# Antibody Fv designs against a Micrococcales plasmid stabilization protein

The target was a plasmid stabilization protein from Micrococcales, possibly a single domain of it: MRFTQREHPEARDELRAGALWYDDPATGQELLDATLHARRSIAAAPDAWPPFGIEDRPPVVRKKRVRGFPYLVIYYVMAGEIVIVAYAHEKRLPGYWAQRVEKLT

The starting binder was an antibody Fv: VH: EVQLQESGPSLVKPSQTLSLTCSVTGDSITSNFWSWIRKFPGNKLEYMGYISFHGDTIYHPSLKSRISITRDTSKNQHYLQLSSVTTEDTATYYCANGQLKYWGEGTLVTVSA VL: DIVLTQSPATLSVTPGDSVSLSCRASQSVKRVLHWYQQKSHESPRLLIKYASKLESGIPSRFSGSGSGTDFTLSINSVETEDFGMYFCQQSLEGPPTFGGGTKLEIK

The predicted pose of the binder on its target:
């Protein structure tokens, strides 16, 4: 079963910055393609990828590495929807995206 | 044409904070990635870190506890602060864009008692 | 961190010789590997970006090749203004890292 996906605006900004860092159209496109591939892999198996959450409560935050690049797709699943909260550079402080995660009420 | 110019002290005492300014002309500071590089005696280069156009920073792991790269968009400047310096921090310091196409002239900073 | 190992450390040549400088990465950097020249009392100058793309204003006697972990900078018929330091630098992974440099000097 396929899940719908949505993307936090700050995650979109992070991916754009990542593509611009590689001041080379071919390399920037490779990052975008690898990121799309990672998102498709998440959609195919949302629970298959490692947990990456700092907190011991739902939702479970997971990570999927963007192949060949130092980026992680940070996401969780809520109400049948995959929520992309970050395209996180591996060298950034883990959990800086925590405020983007919606809590269950 | 993008131009960068370093400014700051040429002599700093051990344990103090080294503070340098990079002034950018010919482009907006918010349109690029900005970085600091240093060259040690003996011709070794170190990429110290960069700041992205939306404010995120990446630092060399050996400097992470002592380095801060910041910017002031109203002055079109970016800054280096390196705390708790020792004589091993003596180097020529360069500011540049993140991809190292545009370089400042460099400034020698000596750390000496 | 990605370690870049340059060899040789020093290369002594006569003007007119053709030379190759090596850079080896500790893990793949794809093609995201750049070459810089630094002469005495000057800032580094970008020569080659993305392994093989000659930067504007750089003489065509400079060329680059390689991908993954093994990279080469070639200088065809070295001129007297070419003596100085040469550095490779990767920017695939953050933070970017430099190689230790190769000194090109007159024989």
């Amino acid at each position: 079963m396929r899940f719908t996906q949505r993307e936090h605006p700050e995650a979109r900004d992070e991916l754009r910055a990542g593509a611009l860092w590689y001041d080379d159209p071919a390399t920037g496109q490779e990052l975008l393609d690898a990121t799309l591939h990672a998102r498709r892999s998440i959609a195919a198996a949302p629970d298959a990828w490692p947990p990456f959450g700092i907190e011991d409560r739902p939702p479970v935050v997971r990570k999927k590495r963007v192949r060949g690049f130092p980026y992680l797709v940070i996401y969780y699943v809520m109400a049948g929807e995959i929520v992309i909260v970050a395209y996180a550079h591996e060298k950034r402080l883990p959990g800086y995206w925590a405020q983007r995660v919606e809590k269950l009420t | 044409e993008v131009q960068l110019q370093e400014s700051g002290p040429s002599l700093v005492k051990p344990s103090q904070t080294l503070s340098l300014t990079c002034s950018v002309t010919g482009d907006s500071i918010t349109s690029n990635f900005w970085s600091w590089i240093r060259k040690f005696p003996g011709n070794k280069l170190e990429y110290m870190g960069y700041i992205s156009f939306h404010g995120d920073t990446i630092y060399h792991p050996s400097l992470k506890s002592r380095i801060s790269i910041t910017r002031d968009t109203s002055k079109n400047q970016h800054y280096l602060q390196l705390s708790s310096v020792t004589t091993e921090d003596t180097a020529t310091y360069y500011c540049a864009n993140g991809q190292l196409k545009y370089w400042g002239e460099g400034t020698l900073v000596t750390v000496s008692a | 961190d990605i370690v870049l190992t340059q060899s040789p450390a020093t290369l002594s040549v006569t003007p007119g010789d053709s030379v190759s400088l090596s850079c080896r990465a500790s893990q793949s950097v794809k093609r995201v590997l750049h070459w810089y020249q630094q002469k005495s009392h000057e800032s580094p100058r970008l020569l080659i970006k993305y392994a093989s793309k000659l930067e504007s204003g750089i003489p065509s006697r400079f060329s680059g090749s390689g991908s993954g972990t093994d990279f080469t900078l070639s200088i065809n018929s070295v001129e007297t203004e070419d003596f100085g330091m040469y550095f490779c630098q990767q920017s695939l992974e953050g933070p970017p890292t430099f190689g230790g440099g190769t000194k090109l000097e007159i024989k």

The site centered on the target's helical Leu20, Trp21 and Tyr22. Around them lay acidic Asp23, Asp24 and Glu30, a loop bearing Phe69, and a stretch containing His89, Lys91 and Arg92. Numbering is sequential along each chain, and residues without a heavy-chain or light-chain label belong to the target. All structures and binding outcomes here are computed predictions, not measurements.

## 1. Light-chain G94Q

The G94Q variant was predicted to bind about as well as the starting design, which remained the current lead. In CDR-L3, glycine had only grazed His89 and Lys91. Glutamine rested against His89, but that added contact brought no clear benefit.

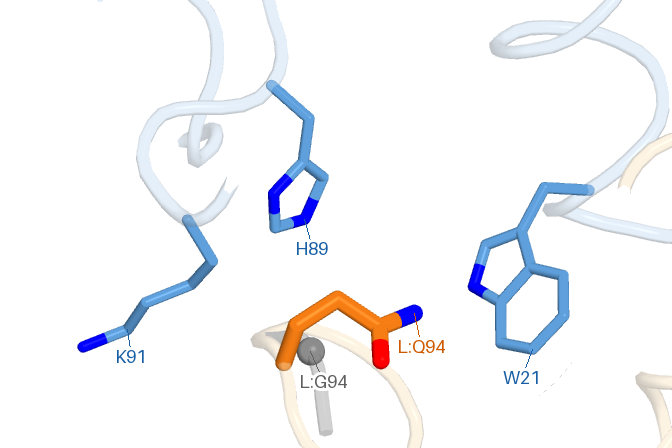
Light-chain G94Q near Trp21, His89 and Lys91, with the old side chain gray, the new one orange and target residues blue. Dashes in these pictures mark polar contacts in a single prediction; the discussion ignores those that don't recur across predictions.

## 2. Heavy-chain I58A

The binder bearing I58A fell far below the current lead in predicted binding. The CDR-H2 isoleucine had leaned against His89 and Lys91. The variant could not be placed reliably, but alanine was probably too short to cover that surface.

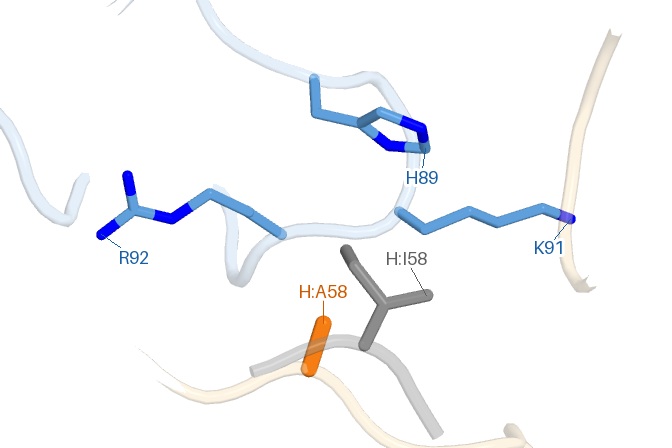
Heavy-chain I58A overlaid on the earlier pose, with His89, Lys91 and Arg92.

## 3. Light-chain R31N, Y50T and L92T

Our model suggested that these edits together severely hindered recognition. Light-chain Arg31 had formed a salt bridge with Glu30, light-chain Tyr50 had covered Asp23, Asp24 and Thr27, and light-chain Leu92 had lain against Tyr22 and Phe69. No dependable pose emerged, and this design could not apportion the loss.

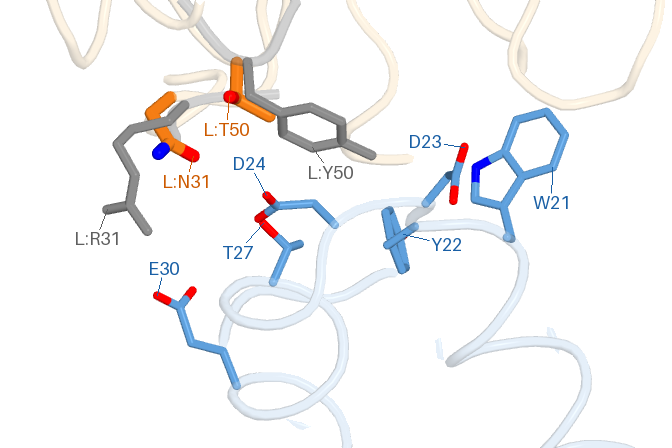
Light-chain Y50T and R31N overlaid on the earlier pose, near Tyr22, Asp23, Asp24, Thr27 and Glu30.

## 4. Heavy-chain F33Y

The sequence containing F33Y bound with roughly unchanged tightness in the model and was not kept. The CDR-H1 phenylalanine had touched Ala17, Leu20 and Trp21. Tyrosine retained Trp21 and hydrogen-bonded to the Ala17 backbone, apparently an even trade for the lost nonpolar contact.

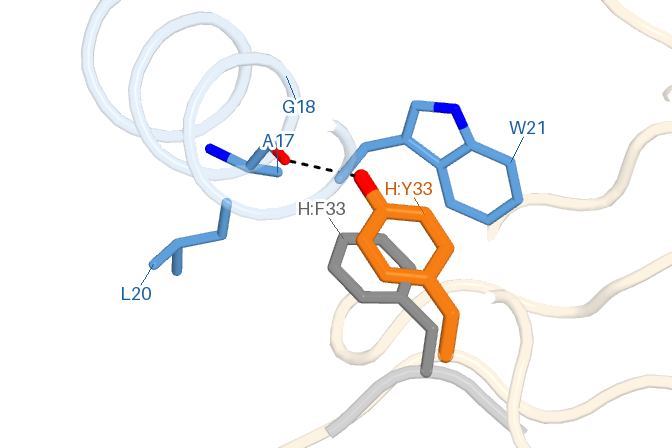
Heavy-chain F33Y beside Ala17, Leu20 and Trp21.

## 5. Heavy-chain H54R

The H54R variant was predicted to bind more avidly and became the current lead. Histidine in CDR-H2 had rested on Asp13. Arginine kept that contact and reached Glu10 to form a salt bridge, which plausibly outweighed its proximity to the like charges of Arg92 and Arg100.

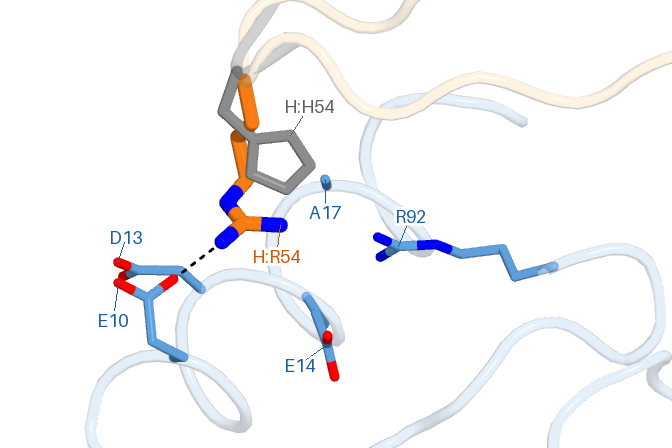
Heavy-chain H54R among Glu10, Asp13, Glu14, Ala17 and Arg92.

## 6. Heavy-chain D56Q

The binder bearing D56Q was computed to underperform the current lead by a wide margin. The CDR-H2 aspartate had formed a salt bridge with Arg92, whereas glutamine merely touched it. Glutamine probably offered too little in return for the lost charge, even with light-chain Arg31 pairing with Glu30 again.

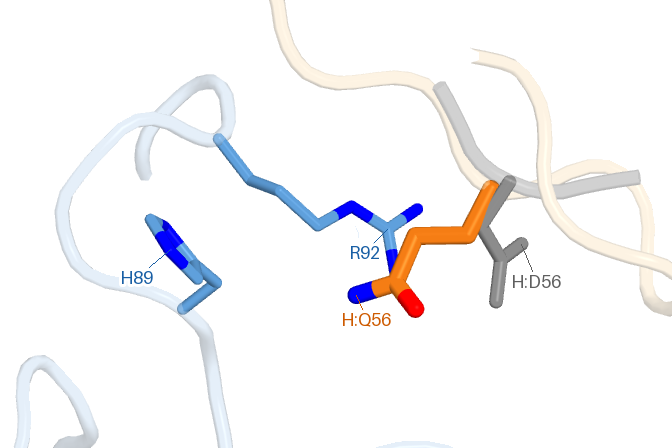
Heavy-chain D56Q near His89 and Arg92.

## 7. Heavy-chain F53D

Our model suggested that F53D greatly weakened recognition. The CDR-H2 phenylalanine had covered Ala17 and Leu20. The variant's placement was uncertain, but a carboxylate against this nonpolar patch would give up water without finding a charged partner.

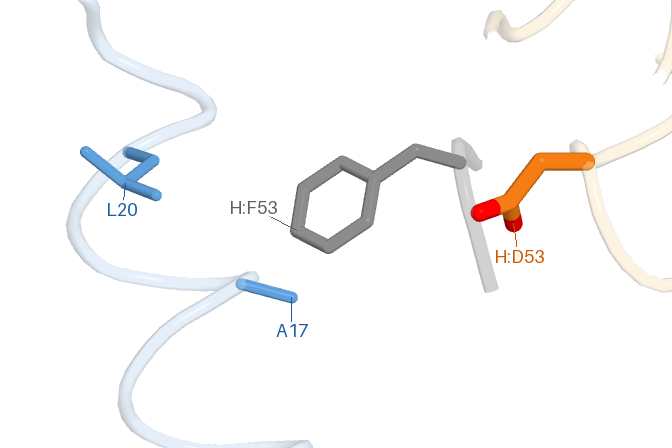
Heavy-chain F53D beside Ala17 and Leu20.

## 8. Light-chain Y50L, S91N and G94P

The sequence containing these edits was predicted to bind more loosely than the current lead. Light-chain Leu50 still met Asp24 but lost tyrosine's contacts with Tyr22 and Thr27, including a hydrogen bond to the Tyr22 backbone. Light-chain Asn91 preserved serine's backbone hydrogen bond to Trp21, while light-chain Pro94 settled against Pro70, His89 and Lys91. The CDR-L2 losses may have outweighed that gain, though no edit was isolated.

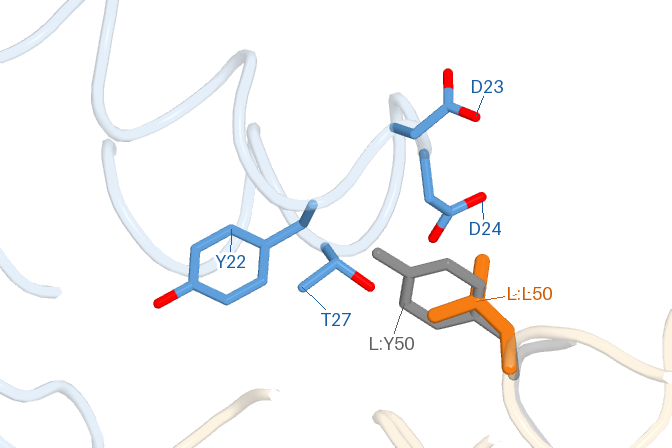
Light-chain Y50L near Tyr22, Asp23, Asp24 and Thr27.

## 9. Heavy-chain D56S with light-chain K53A and L92Y

This variant was expected to bind far less avidly than the current lead. The edits removed the charges that had paired with Arg92 and Asp24, and put a bulky ring where leucine had met Tyr22 and Phe69. Any of these could have contributed, and there was no trustworthy pose to inspect.

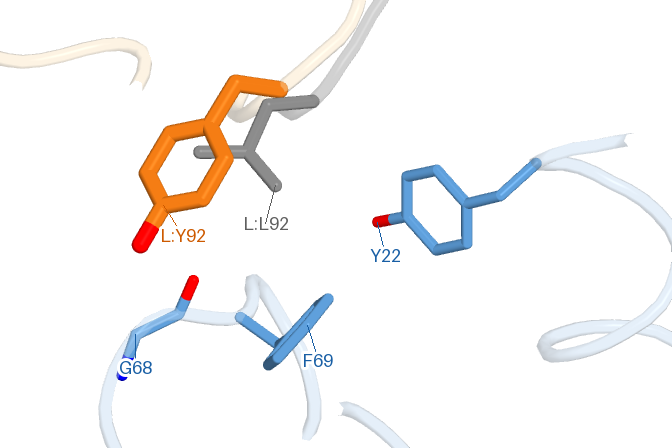
Light-chain L92Y overlaid on the earlier pose, with Tyr22, Gly68 and Phe69.

## 10. Light-chain L92D

The binder bearing L92D badly underperformed the current lead in the predictions. The CDR-L3 leucine had nestled against Tyr22 and Phe69 while its backbone hydrogen-bonded to Tyr22. The model found no reliable arrangement for the variant, and a short, charged side chain probably suited those aromatic rings poorly.

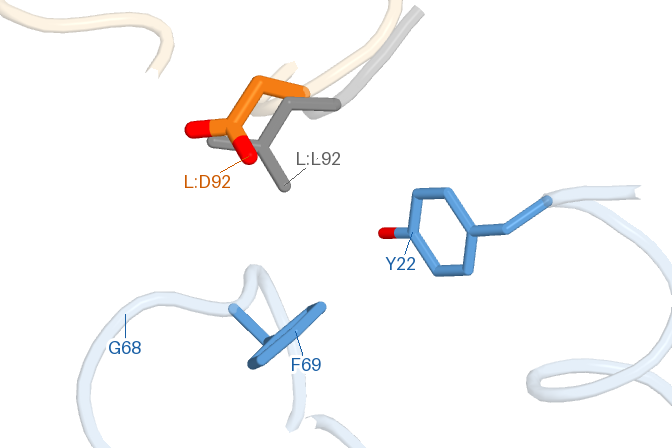
Light-chain L92D overlaid on the earlier pose, with Tyr22, Gly68 and Phe69.

## 11. Heavy-chain G98R

Our model suggested that G98R hindered recognition. Glycine in CDR-H3 had only brushed Trp21. Arginine lay against it, formed a salt bridge with Asp23 and hydrogen-bonded to the Leu20 backbone. However, heavy-chain Gln99 swapped its hydrogen bond to the Trp21 backbone for one to Asp23, and light-chain Val32 and Tyr50 lost their packing against Tyr22. The added bulk seemingly disturbed its neighbors.

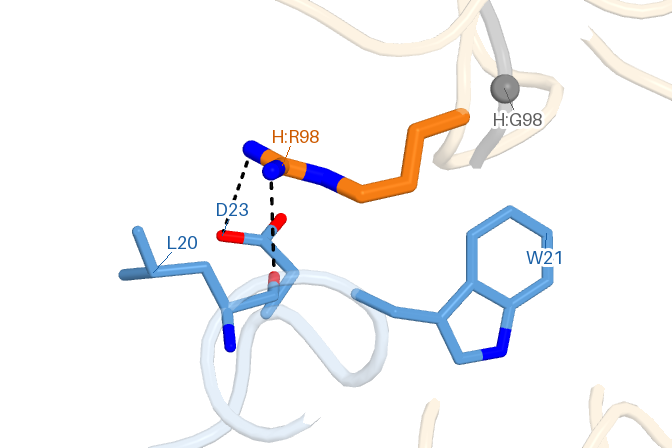
Heavy-chain G98R beside Leu20, Trp21 and Asp23.

## 12. Light-chain L92T

The sequence containing L92T was predicted to bind much more loosely than the current lead, and its pose was unresolved. Threonine is uncharged but shorter and more polar than leucine, so it probably covered Tyr22 and Phe69 inadequately. This edit could have been enough to explain design 3.

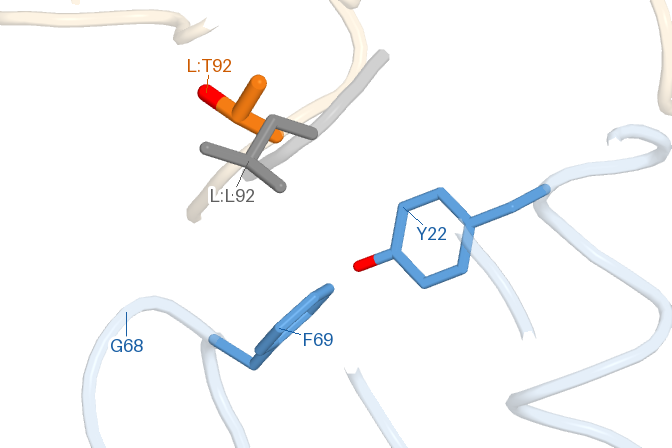
Light-chain L92T overlaid on the earlier pose, with Tyr22, Gly68 and Phe69.

## 13. Heavy-chain Y50F with light-chain K30H and S91G

This variant was likely to bind far less avidly than the current lead, according to the model. Heavy-chain Tyr50 and light-chain Ser91 had both touched Trp21, while light-chain Lys30 had lain along Gly68 and Phe69. Trimming the surroundings of Trp21 may have hurt, but without a credible pose or separate edits the cause stayed open.

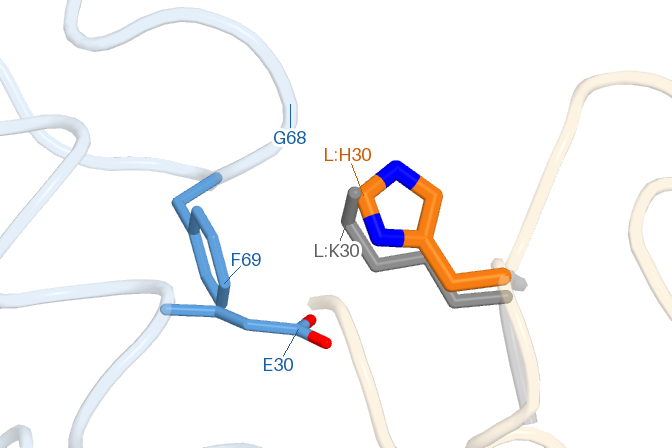
Light-chain K30H near Glu30, Gly68 and Phe69.

## 14. Heavy-chain R54S and Q99L with light-chain R31N

The binder bearing these edits was computed to fall well short of the current lead and could not be positioned reliably. Serine could not reproduce the Glu10 salt bridge, nor leucine the side-chain hydrogen bond to the Trp21 backbone. Light-chain Arg31 had no persistent contact in the current lead, making the heavy-chain edits the likelier causes.

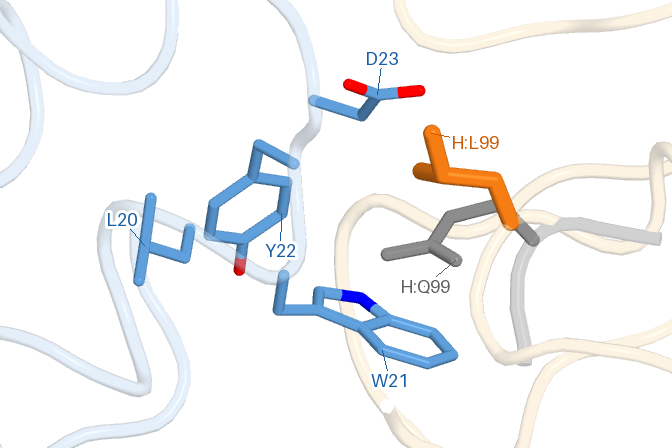
Heavy-chain Q99L overlaid on the earlier pose, with Leu20, Trp21, Tyr22 and Asp23.

## 15. Heavy-chain F53L

Our model suggested that F53L enhanced recognition, and this design became the current lead, retaining H54R. Leucine kept phenylalanine's contact with Leu20 but released Ala17. Heavy-chain Arg54 now lay against Glu14 and Ala17, and light-chain Tyr50 shifted its hydrogen bond from the backbone of Tyr22 to that of Asp23. A smaller, still nonpolar side chain may have let CDR-H2 sit more snugly.

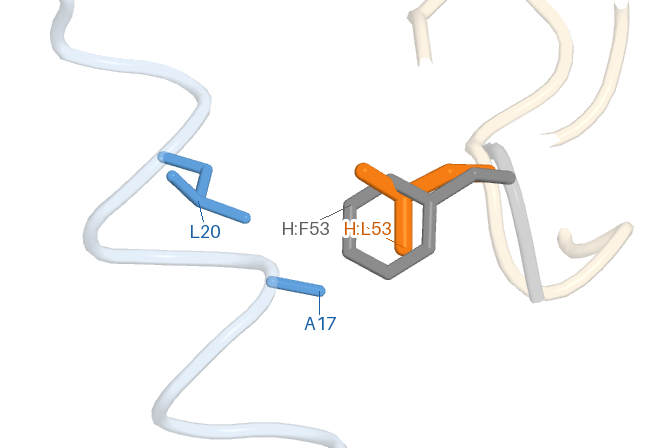
Heavy-chain F53L beside Ala17 and Leu20.

## 16. Heavy-chain D56Y with light-chain Y50H and G94Q

The sequence containing these edits was predicted to bind more tightly, and all were carried into the current lead. Heavy-chain Tyr56 gave up the salt bridge but lay against Arg92, where an aromatic ring might compensate in a way glutamine could not. Light-chain His50 lost tyrosine's contacts with Asp23 and Thr27, kept Asp24 and hydrogen-bonded to the Tyr22 backbone. Light-chain Gln94 met His89 and Lys91, adding a hydrogen bond from its own backbone to Lys91. G94Q alone had been neutral in the starting design, so the credit belonged to the combination.

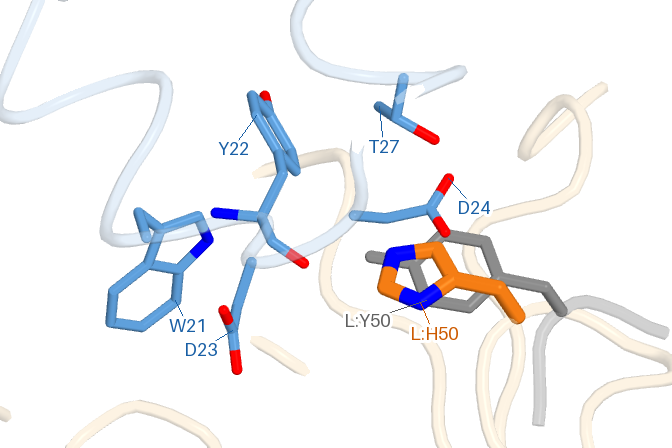
Light-chain Y50H near Trp21, Tyr22, Asp23, Asp24 and Thr27.

## 17. Heavy-chain R54W with light-chain H50A and S91V

This variant was predicted to bind far less avidly than the current lead. Heavy-chain Trp54 touched Asp13 and Ala17 but forfeited the Glu10 salt bridge. Light-chain Ala50 lost the hydrogen bond to Tyr22, while light-chain Val91 maintained the Trp21 contacts. Light-chain Lys30 also lost a salt bridge with Glu30, and light-chain Gln94 its hydrogen bond to Lys91. These polar losses probably acted together.

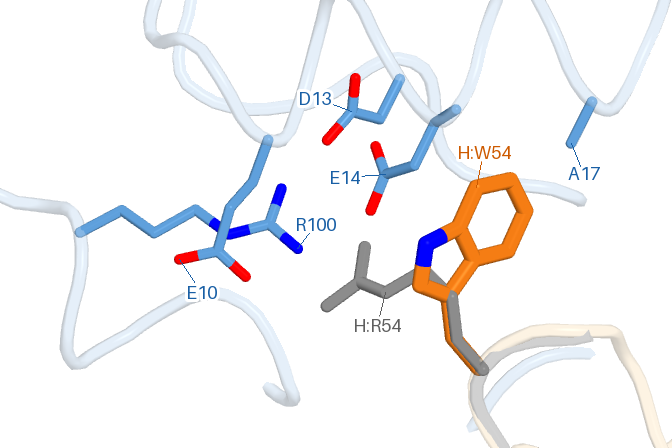
Heavy-chain R54W among Glu10, Asp13, Glu14, Ala17 and Arg100.

## The best design and what the target wants

Design 16 was the best overall, with a confidently modeled interface and far better predicted binding than the start. It carried heavy-chain F53L, H54R and D56Y, plus light-chain Y50H and G94Q.

Its sequence was: VH: EVQLQESGPSLVKPSQTLSLTCSVTGDSITSNFWSWIRKFPGNKLEYMGYISLRGYTIYHPSLKSRISITRDTSKNQHYLQLSSVTTEDTATYYCANGQLKYWGEGTLVTVSA VL: DIVLTQSPATLSVTPGDSVSLSCRASQSVKRVLHWYQQKSHESPRLLIKHASKLESGIPSRFSGSGSGTDFTLSINSVETEDFGMYFCQQSLEQPPTFGGGTKLEIK

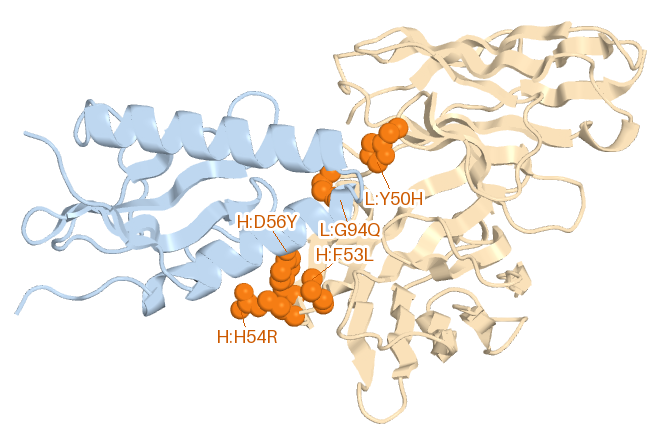
The final complex, with the target pale blue, the binder pale orange and side chains that differ from the start as orange spheres.

The predictions favored a largely nonpolar center. Heavy-chain Phe33 and Tyr50 and light-chain Ser91 and Pro96 surrounded Trp21. Leucine suited heavy-chain position 53 against Leu20 and light-chain position 92 against Tyr22 and Phe69, while heavy-chain position 58 preferred isoleucine to alanine near Lys91.

Around that center, they favored heavy-chain Arg54 opposite Glu10, with light-chain Lys30 and Lys53 retained opposite Glu30 and Asp24. Heavy-chain Gln99 and light-chain His50 supplied hydrogen bonds to the target's backbone. Arg92 accepted aspartate at heavy-chain position 56, or tyrosine when accompanied by light-chain His50 and Gln94.

The predictions argued against aspartate at either leucine position, threonine at light-chain position 92, glutamine at heavy-chain position 56 and arginine in place of heavy-chain Gly98. New contacts were of little use when they came at the expense of those around Trp21 and Tyr22.